Mutating an antibody against bacterial ribosomal protein bS16

The target is the bacterial small ribosomal subunit protein bS16: MLVLKFAKIGKKNMPYFRLIAVDSHKDPWGTYLENLGNYNPRSKESTLNAEKIKFWISKGAKPSASVHNLLVTKGIITAKKVSVTNISKRHKVRLDEKAKKAA

The starting antibody Fv, with its heavy (H:) and light (L:) chains each numbered sequentially, is: VH: EVQLQQSGPELVRPGASMKISCKASGYTFTRHGMNWVKQSHGKNLEWIGLIIPIVGSTSYNQKFKGKATLTVDKSSSTAYMELLSLTSEDSAVYYCARLYLSERGFFALDYWGQGTTLTVSS VL: QAVVTQESALTTSPGETVTLTCRSSTGAVGGGGLINWVQEKPDHLFTGLIGGTDNRLPGVPARFSGSLIGDKAALTITGAQTEDEAIYFCALESLSSYVFGGGTKLTVL

Predicted structure:
Amino acid sequence: MLVLKFAKIGKKNMPYFRLIAVDSHKDPWGTYLENLGNYNPRSKESTLNAEKIKFWISKGAKPSASVHNLLVTKGIITAKKVSVTNISKRHKVRLDEKAKKAA
Amino acid sequence: EVQLQQSGPELVRPGASMKISCKASGYTFTRHGMNWVKQSHGKNLEWIGLIIPIVGSTSYNQKFKGKATLTVDKSSSTAYMELLSLTSEDSAVYYCARLYLSERGFFALDYWGQGTTLTVSS
Amino acid sequence: QAVVTQESALTTSPGETVTLTCRSSTGAVGGGGLINWVQEKPDHLFTGLIGGTDNRLPGVPARFSGSLIGDKAALTITGAQTEDEAIYFCALESLSSYVFGGGTKLTVL
């Protein structure tokens, strides 16, 4: 199954996110296919390849809930935001605000 | 054993087009991206672009937009690069290089083809 | 556009430790940019060594290691061998792209 998800990279107390396309088989490690952007939650800066992201979605890739909401906030897709069941509402709000400002 | 077997050396005239092939074996072709790299004067490396076979996503170095076109044939596990409107500056050795992805989320160029020498003669 | 700079040549002897360096004109190496190291042996034999700046790829000999030293990435060969005579390229990974350095020719006498 093709998925768009965040990969957390960088230092333990200074996380940096990479937006990746991955072939999420039943293998828990998956196969990472393409780097689609970066997001720094501290600086609120992002570099998102909107054209590539839309291309992967058109090929059946499913954004994770947090990726989906970022893409809605950045105006890359038009949809309703979804609940991120295992993420606190405060954490989700912070991600959405950072994604919106980084556009 | 991972192998990338490229097509043989080519001698072409200016203005022509040509297509280099890169046949992959020893791994699942659709699980890895394929990069293309130009080596000039036996040393200088330039990244040309990347194709992701499972969906056909392509990315190009700005310098090679309009010069190179990347395609794949998933049924034969073969990647292709077509070079257009050739000039003497396109004379180089061209490599395909497999995109490795790590469990830790980094990318690398782990296996390379043997290279295809292109000579554009007047 | 980033310019990636490496030493043009280094000489070492078997058993010595040698360090090759790589920096970018934009400071991206010290600022979170990821570096690949690639080895070219004679007859166009290319092999990936390091990805993600400090991660040895599967099958690469343990004498090869990658690190970050200030604003430079480093490839260290601990106990160089004669077969390590090669050209070593670093490549700065950026969004779906790579920028290669000019390569370091390592001579092992």
């Amino acid at each position: 199954m093709l998925v768009l998800k965040f990969a957390k990279i960088g230092k333990k107390n200074m996380p940096y996110f990479r937006l990746i396309a991955v072939d999420s088989h039943k293998d828990p490690w998956g196969t990472y296919l393409e780097n689609l952007g970066n997001y720094n939650p501290r600086s609120k800066e992002s570099t998102l390849n909107a054209e590539k992201i839309k291309f992967w979605i058109s090929k059946g890739a499913k954004p994770s809930a947090s990726v989906h909401n970022l893409l809605v906030t950045k105006g890359i897709i038009t949809a309703k935001k979804v609940s991120v069941t295992n993420i606190s509402k405060r954490h989700k709000v912070r991600l959405d605000e950072k994604a919106k400002k980084a556009a | 054993e991972v192998q990338l077997q490229q097509s043989g050396p080519e001698l072409v005239r200016p203005g022509a087009s040509m297509k280099i092939s890169c046949k992959a074996s020893g791994y699942t072709f659709t699980r890895h991206g394929m990069n293309w790299v130009k080596q000039s004067h036996g040393k200088n490396l330039e990244w040309i672009g990347l194709i992701i076979p499972i969906v056909g996503s392509t990315s190009y170095n700005q310098k090679f937009k309009g010069k190179a076109t990347l395609t794949v044939d998933k049924s034969s596990s073969t990647a292709y690069m077509e070079l257009l409107s050739l000039t003497s500056e396109d004379s180089a050795v061209y490599y395909c290089a497999r995109l490795y992805l790590s469990e830790r989320g980094f990318f690398a160029l782990d296996y390379w083809g043997q290279g295809t020498t292109l000579t554009v003669s007047s | 556009q980033a310019v990636v700079t490496q030493e043009s040549a280094l000489t070492t002897s078997p058993g010595e430790t040698v360090t090759l360096t790589c920096r970018s004109s934009t400071g991206a190496v010290g600022g979170g940019g990821l570096i690949n190291w690639v080895q070219e042996k004679p007859d166009h034999l290319f092999t990936g060594l390091i990805g993600g700046t400090d991660n040895r790829l599967p099958g690469v000999p343990a004498r090869f290691s990658g690190s970050l030293i200030g604003d430079k990435a480093a490839l260290t060969i601990t106990g160089a061998q004669t077969e390590d005579e090669a050209i070593y390229f670093c490549a700065l990974e950026s969004l779906s792209s790579y920028v290669f350095g000019g390569g370091t020719k390592l001579t092992v006498l």

The effect of each mutation is inferred from predictions, so structures and outcomes alike are computed rather than measured.

Trial 1 makes the mutations H:S57L/H:F106K. H:S57, in CDR-H2, hydrogen bonds to target E34 and K52 and rests against target F55 and W56, while H:F106, in CDR-H3, only grazes target R18. The predicted effect is negative. The variant cannot be placed reliably on the target, so there are no new contacts to inspect. Leucine may be too bulky for the serine's niche, or the lysine may be unwelcome near an arginine.

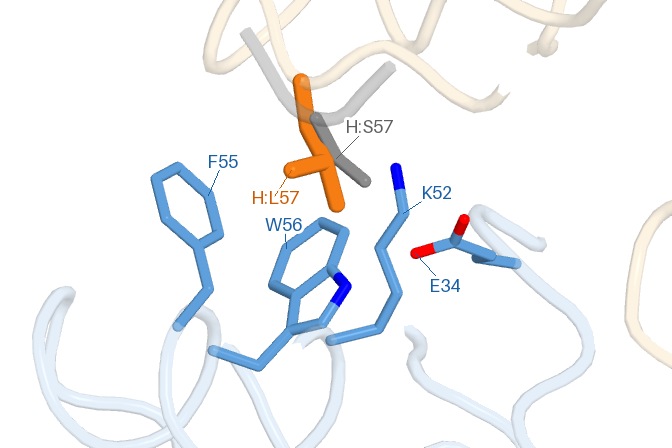
H:S57L beside target E34, K52, F55 and W56, with the old side chain in gray, the new one in orange and target residues in blue. Dashes in these pictures mark polar contacts in a single prediction; the description keeps to bonds found in a majority of the models.

Trial 2 is H:E103R/L:L34F. H:E103, in CDR-H3, lies against target W29, and L:L34, in CDR-L1, just reaches target R18. The pair has a positive predicted effect and becomes the parent sequence for the next trial. H:R103 stays on W29, while L:F34 packs against target I9 and R18. Elsewhere, L:D54 gains a salt bridge to target K11. The broad aromatic ring probably covers more surface than leucine did, though either mutation could supply the gain.

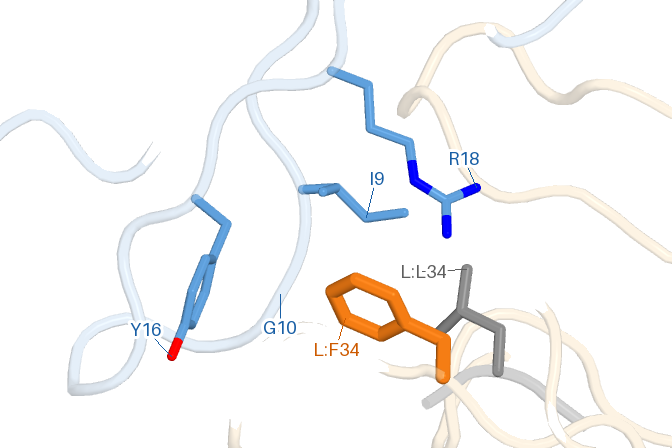
L:L34F with target I9, G10, Y16 and R18.

Trial 3 introduces L:G32Y/L:E93R. L:G32, in CDR-L1, brushes target Y16, and L:E93, in CDR-L3, forms a salt bridge with target R18. Here the predicted effect is strongly negative, and no dependable binding pose emerges. The charge reversal would put two arginines face to face, a plausible cause, although the added tyrosine could also crowd the interface.

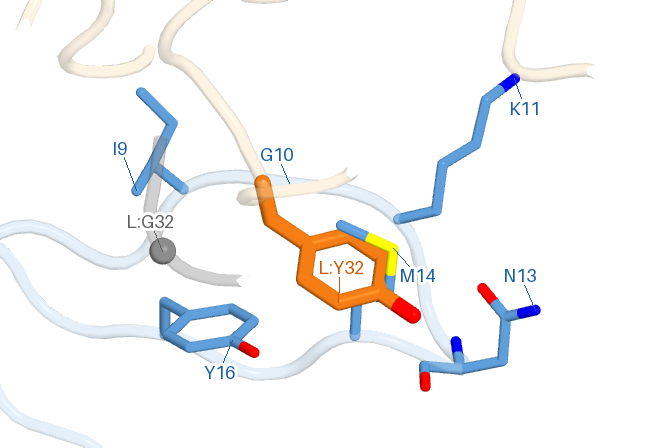
L:G32Y laid onto the parent's pose, near target I9, K11, M14 and Y16.

Trial 4 combines H:V55L/L:E93T. H:V55, in CDR-H2, sits on a target helix at F55, W56 and K59, and L:E93 is the partner of target R18. The result is a large negative predicted effect. H:L55 keeps the helix contacts and adds target L2, but L:T93 makes no lasting contact. Since the leucine appears to be accommodated, the missing salt bridge is the likelier cause.

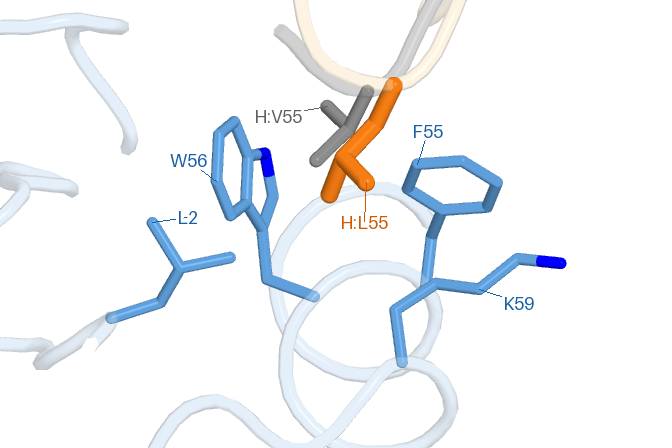
H:V55L among target L2, F55, W56 and K59.

Trial 5 tests H:R31L/H:L99K. H:R31, in CDR-H1, leans on target T31, and H:L99, in CDR-H3, lightly touches target L33. The predicted effect comes out negative. H:K99 gains a hydrogen bond to the L33 backbone, but H:L31 only skims target D23 and L33. H:I54 and H:L101 also lose their packing on L33, and H:L101 leaves target Y32. One new hydrogen bond apparently cannot pay for that much lost packing.

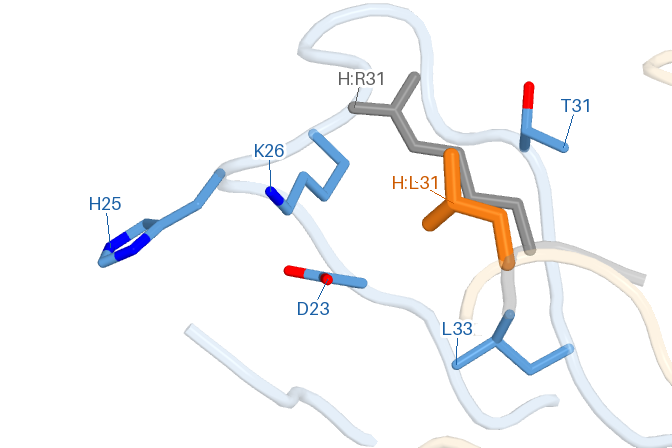
H:R31L with target D23, H25, K26, T31 and L33.

Trial 6 is H:R31E/H:S57K. In the parent sequence, H:R31 contacts target T31, while H:S57 bonds to target E34 and K52 and touches F55. This pair is strongly negative in the prediction, with no trustworthy pose. A long, positive side chain next to target K52 could both crowd and repel it, but the charge reversal at H:31 may contribute too.

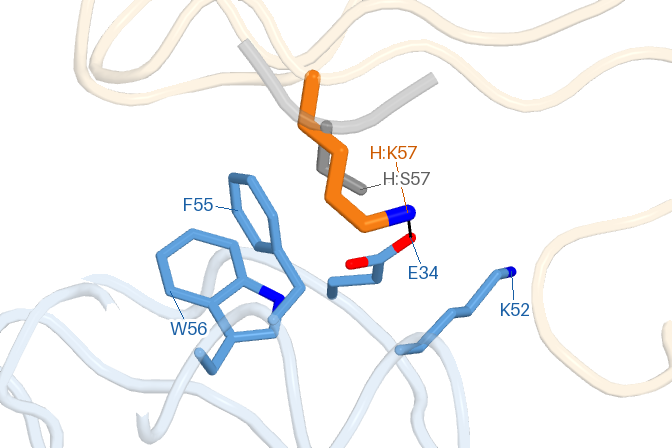
H:S57K beside target E34, K52, F55 and W56.

Trial 7 makes H:L50W/H:F106R. Both original contacts are faint: H:L50, in CDR-H2, with target E34, and H:F106 with target R18. The predicted effect is negative, even though H:W50 hydrogen bonds to E34 and L:L95 gains packing on target N35 and L36. H:R106 finds no stable partner. The contacts do not explain the loss well, though this trial, like trial 1, puts a positive charge at H:106, close to target R18.

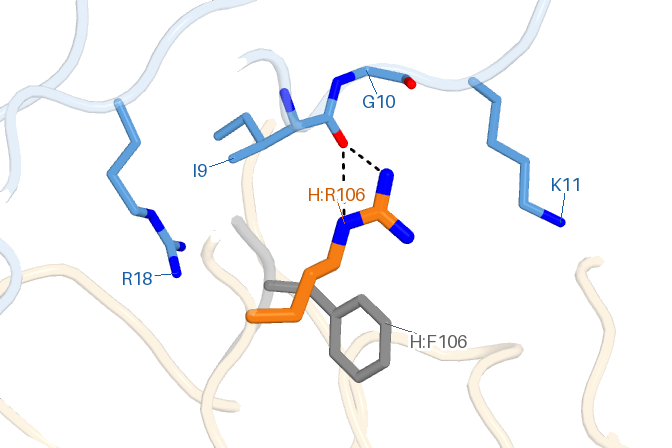
H:F106R near target I9, G10, K11 and R18.

Trial 8 brings in H:L99I/L:L95G. H:L99 grazes target L33, and L:L95, in CDR-L3, covers target G37 and T47. Together they have a negative predicted effect. H:I99 has no consistent contact, L:G95 merely brushes target N35, and the salt bridge from L:D54 to target K11 disappears. Removing the L:95 side chain probably gives up useful packing, though the isoleucine may also disturb CDR-H3.

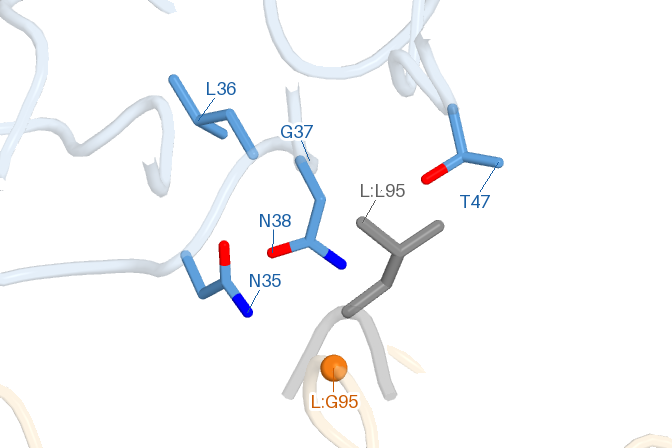
L:L95G with target N35, L36, G37, N38 and T47.

Trial 9 is H:S57G/H:G105S. H:S57 bonds to target E34 and K52, while H:G105, in CDR-H3, lies loosely by target I9, R18 and Y32. The predicted effect is about neutral, and the parent sequence is kept. H:G57 retains faint contact with target K52 and F55, and H:S105 adds light touches on target A7 and K8. Unless the two mutations offset each other, small size seems to matter more at H:57 than the serine's hydrogen bonds.

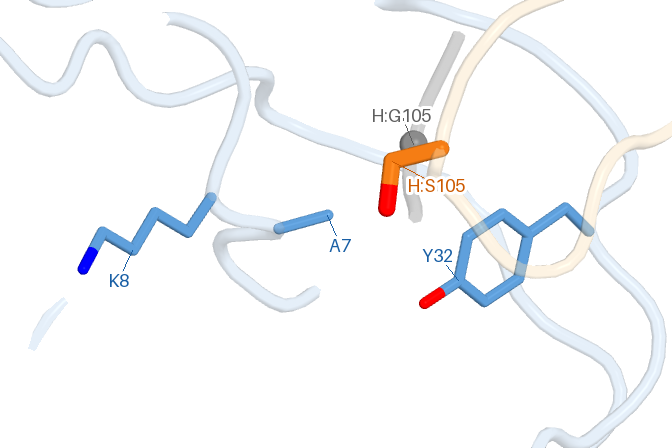
H:G105S next to target A7, K8 and Y32.

Trial 10 pairs H:G105W/L:E93Q, replacing the same loosely placed glycine and the glutamate that bridges to target R18. Its predicted effect is strongly negative. H:W105 packs on target A7, I9, I20 and Y32 and makes a backbone hydrogen bond to R18, yet L:Q93 holds no steady contact. Glutamine has nearly the shape of glutamate without the charge. Three different replacements of L:E93 now coincide with large losses, which suggests that the charge matters, although each came with a second mutation.

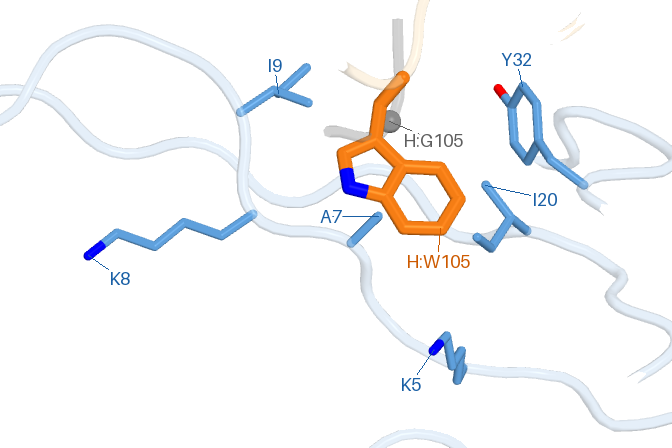
H:G105W among target A7, I9, I20 and Y32.

Trial 11 tries H:I52T/L:G31N. H:I52, in CDR-H2, packs against target L33, E34 and W56, and L:G31, in CDR-L1, brushes target Y16. The predicted effect is positive, and both mutations enter the parent sequence. H:T52 keeps the W56 contact and hydrogen bonds to E34, while L:N31 still only brushes Y16. Threonine is branched like isoleucine but offers the carboxylate a hydroxyl, making it the more plausible source of the gain. The bridge from L:D54 to target K11 is lost here too, so it seems dispensable.

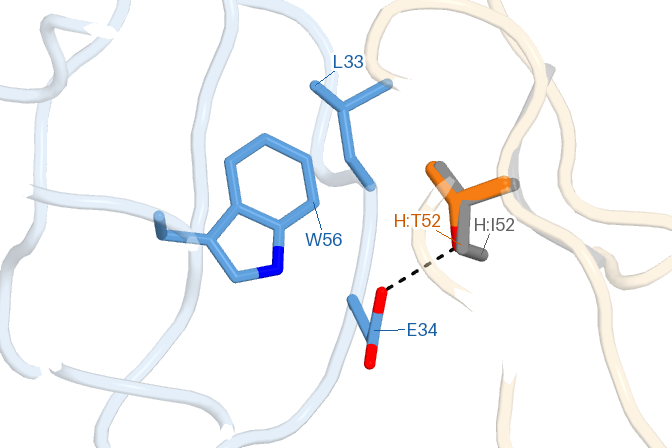
H:I52T with target L33, E34 and W56.

Trial 12 is H:I54L/L:S94Y. H:I54, in CDR-H2, fits against target D23, L33 and W56, whereas L:S94, in CDR-L3, has no regular contact. A strongly negative predicted effect follows. H:L54 keeps only L33, and L:Y94 grazes target N38 and T47. The hydrogen bonds from H:T52 to target E34 and from the H:G105 backbone to target R18 both vanish. Isoleucine's shape may suit this spot better, or the tyrosine may shift the antibody's footing.

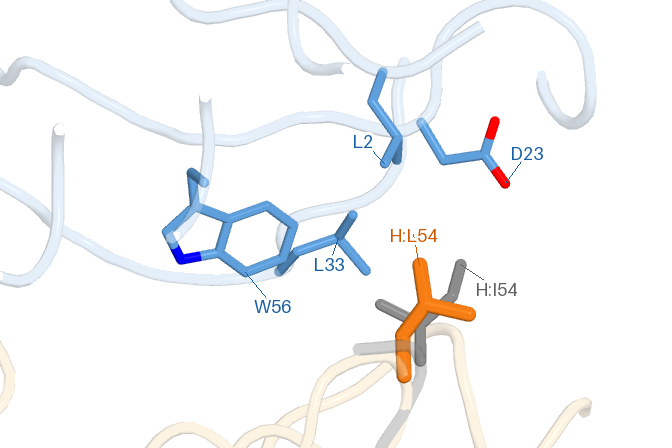
H:I54L beside target L2, D23, L33 and W56.

Trial 13 replaces two phenylalanines with H:F107T/L:F34L. H:F107, in CDR-H3, rests on target N35, and L:F34 on target I9 and Y16. The prediction shows a large negative effect. H:T107 makes only glancing contact with target R18 and Y32, and L:L34 with R18. The smaller side chains probably leave the interface underfilled, though their shares cannot be separated here.

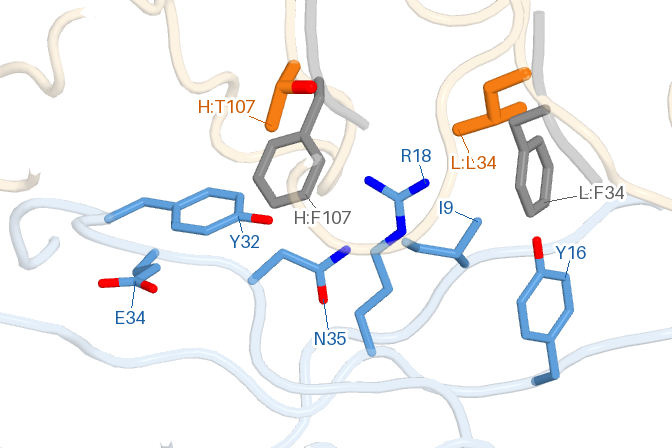
L:F34L and H:F107T with target I9, Y16, R18, Y32, E34 and N35.

Trial 14 recombines earlier mutations as L:F34L/L:S94Y, changing the ring on target I9 and Y16 and the serine with no regular partner. The predicted effect is again strongly negative. L:L34 packs on target R18 instead of I9 and Y16, and L:Y94 just reaches target T47. Both trials that remove L:F34 fare badly, which points to the ring's value, but so do both that add L:Y94.

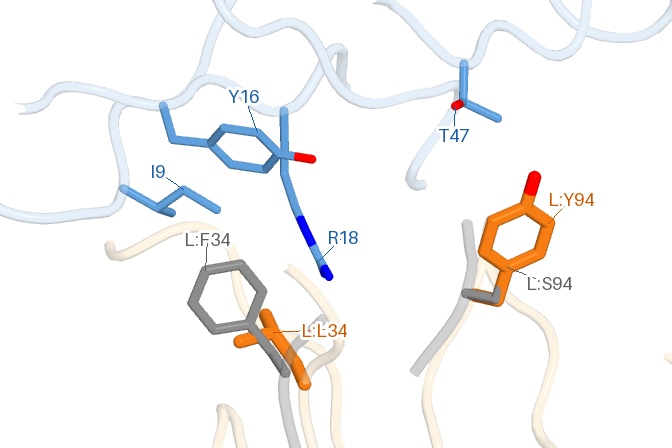
L:F34L and L:S94Y with target I9, Y16, R18 and T47.

Trial 15 makes H:L101G/L:G30A. H:L101, in CDR-H3, packs against target I20, Y32, L33 and E34, and L:G30, in CDR-L1, skims target Y16. The predicted effect is positive, and this becomes the parent sequence. H:G101 forms a backbone-to-backbone hydrogen bond with Y32, while L:A30 has no steady contact. H:H32 and H:Y100 now pack on target T31, and H:R31 trades its packing there for a backbone hydrogen bond. Losing the leucine may let the heavy chain settle closer to this target loop, though the alanine's part is untested.

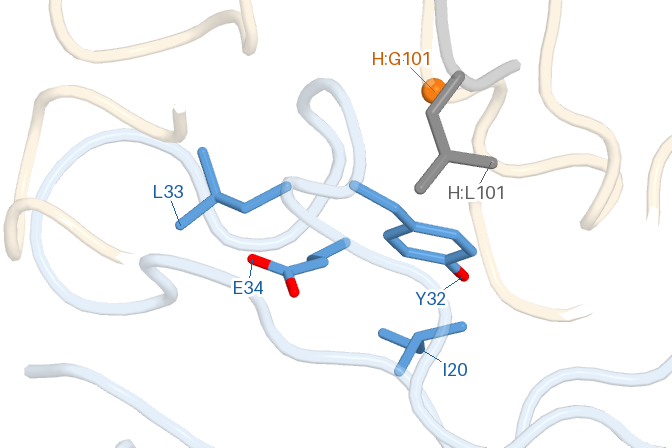
H:L101G with target I20, Y32, L33 and E34.

Trial 16 is H:G56D/H:F107T. H:G56, in CDR-H2, lightly touches target F55, and H:F107 now spans target R18, I20, Y32, E34 and N35. The prediction is essentially unchanged, so the parent sequence stays. H:D56 still only grazes F55, H:T107 keeps just Y32, and the recent contacts with target T31 are lost. A new salt bridge from H:R103 to target D27 and backbone hydrogen bonds to target Y32 and R18 may compensate. This shifts suspicion in trial 13 toward L:F34L, although the parent sequence differs.

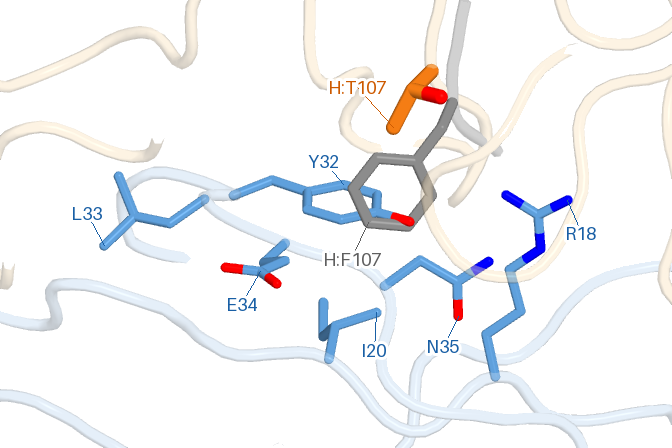
H:F107T among target R18, I20, Y32, L33, E34 and N35.

The best design is the one from trial 15. It carries H:I52T/H:L101G/H:E103R/L:G30A/L:G31N/L:L34F, whose combined predicted effect is strongly positive relative to the start, and its interface is modelled with confidence. Its sequence is: VH: EVQLQQSGPELVRPGASMKISCKASGYTFTRHGMNWVKQSHGKNLEWIGLITPIVGSTSYNQKFKGKATLTVDKSSSTAYMELLSLTSEDSAVYYCARLYGSRRGFFALDYWGQGTTLTVSS VL: QAVVTQESALTTSPGETVTLTCRSSTGAVANGGFINWVQEKPDHLFTGLIGGTDNRLPGVPARFSGSLIGDKAALTITGAQTEDEAIYFCALESLSSYVFGGGTKLTVL

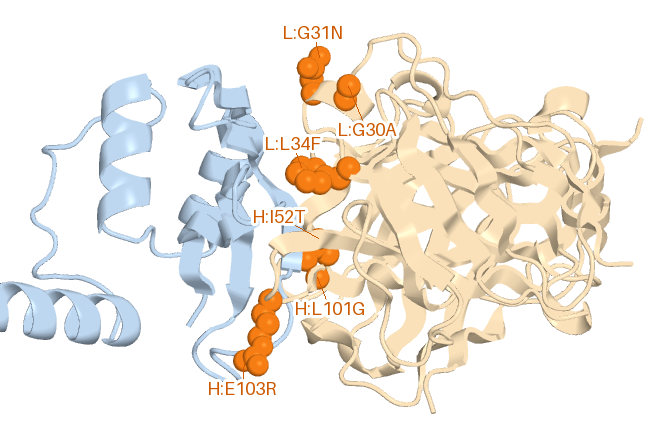
The whole final complex, with the target in pale blue, the binder in pale orange and side chains that differ from the start as orange spheres.

On the light chain, the predictions favor a negative charge at L:93 facing target R18, an aromatic ring at L:34 over target I9, and a leucine at L:95 on target G37 and T47. In CDR-H2, they favor branched hydrophobic residues at H:54 and H:55 around target W56, a threonine at H:52 to bond with target E34, and a small residue at H:57. In CDR-H3, the favored design has glycine at H:101, pairing with the backbone of target Y32, and arginine at H:103 on target W29. H:F107 makes broad contact but appears replaceable in that setting.

The predictions argue against removing the charge at L:93, placing long side chains at H:57, adding positive charge at H:106 or putting tyrosine at L:94. Because all the mutations came in pairs, these remain inferences. Overall, the modelled interface seems to reward matched charges and a close fit more than added bulk.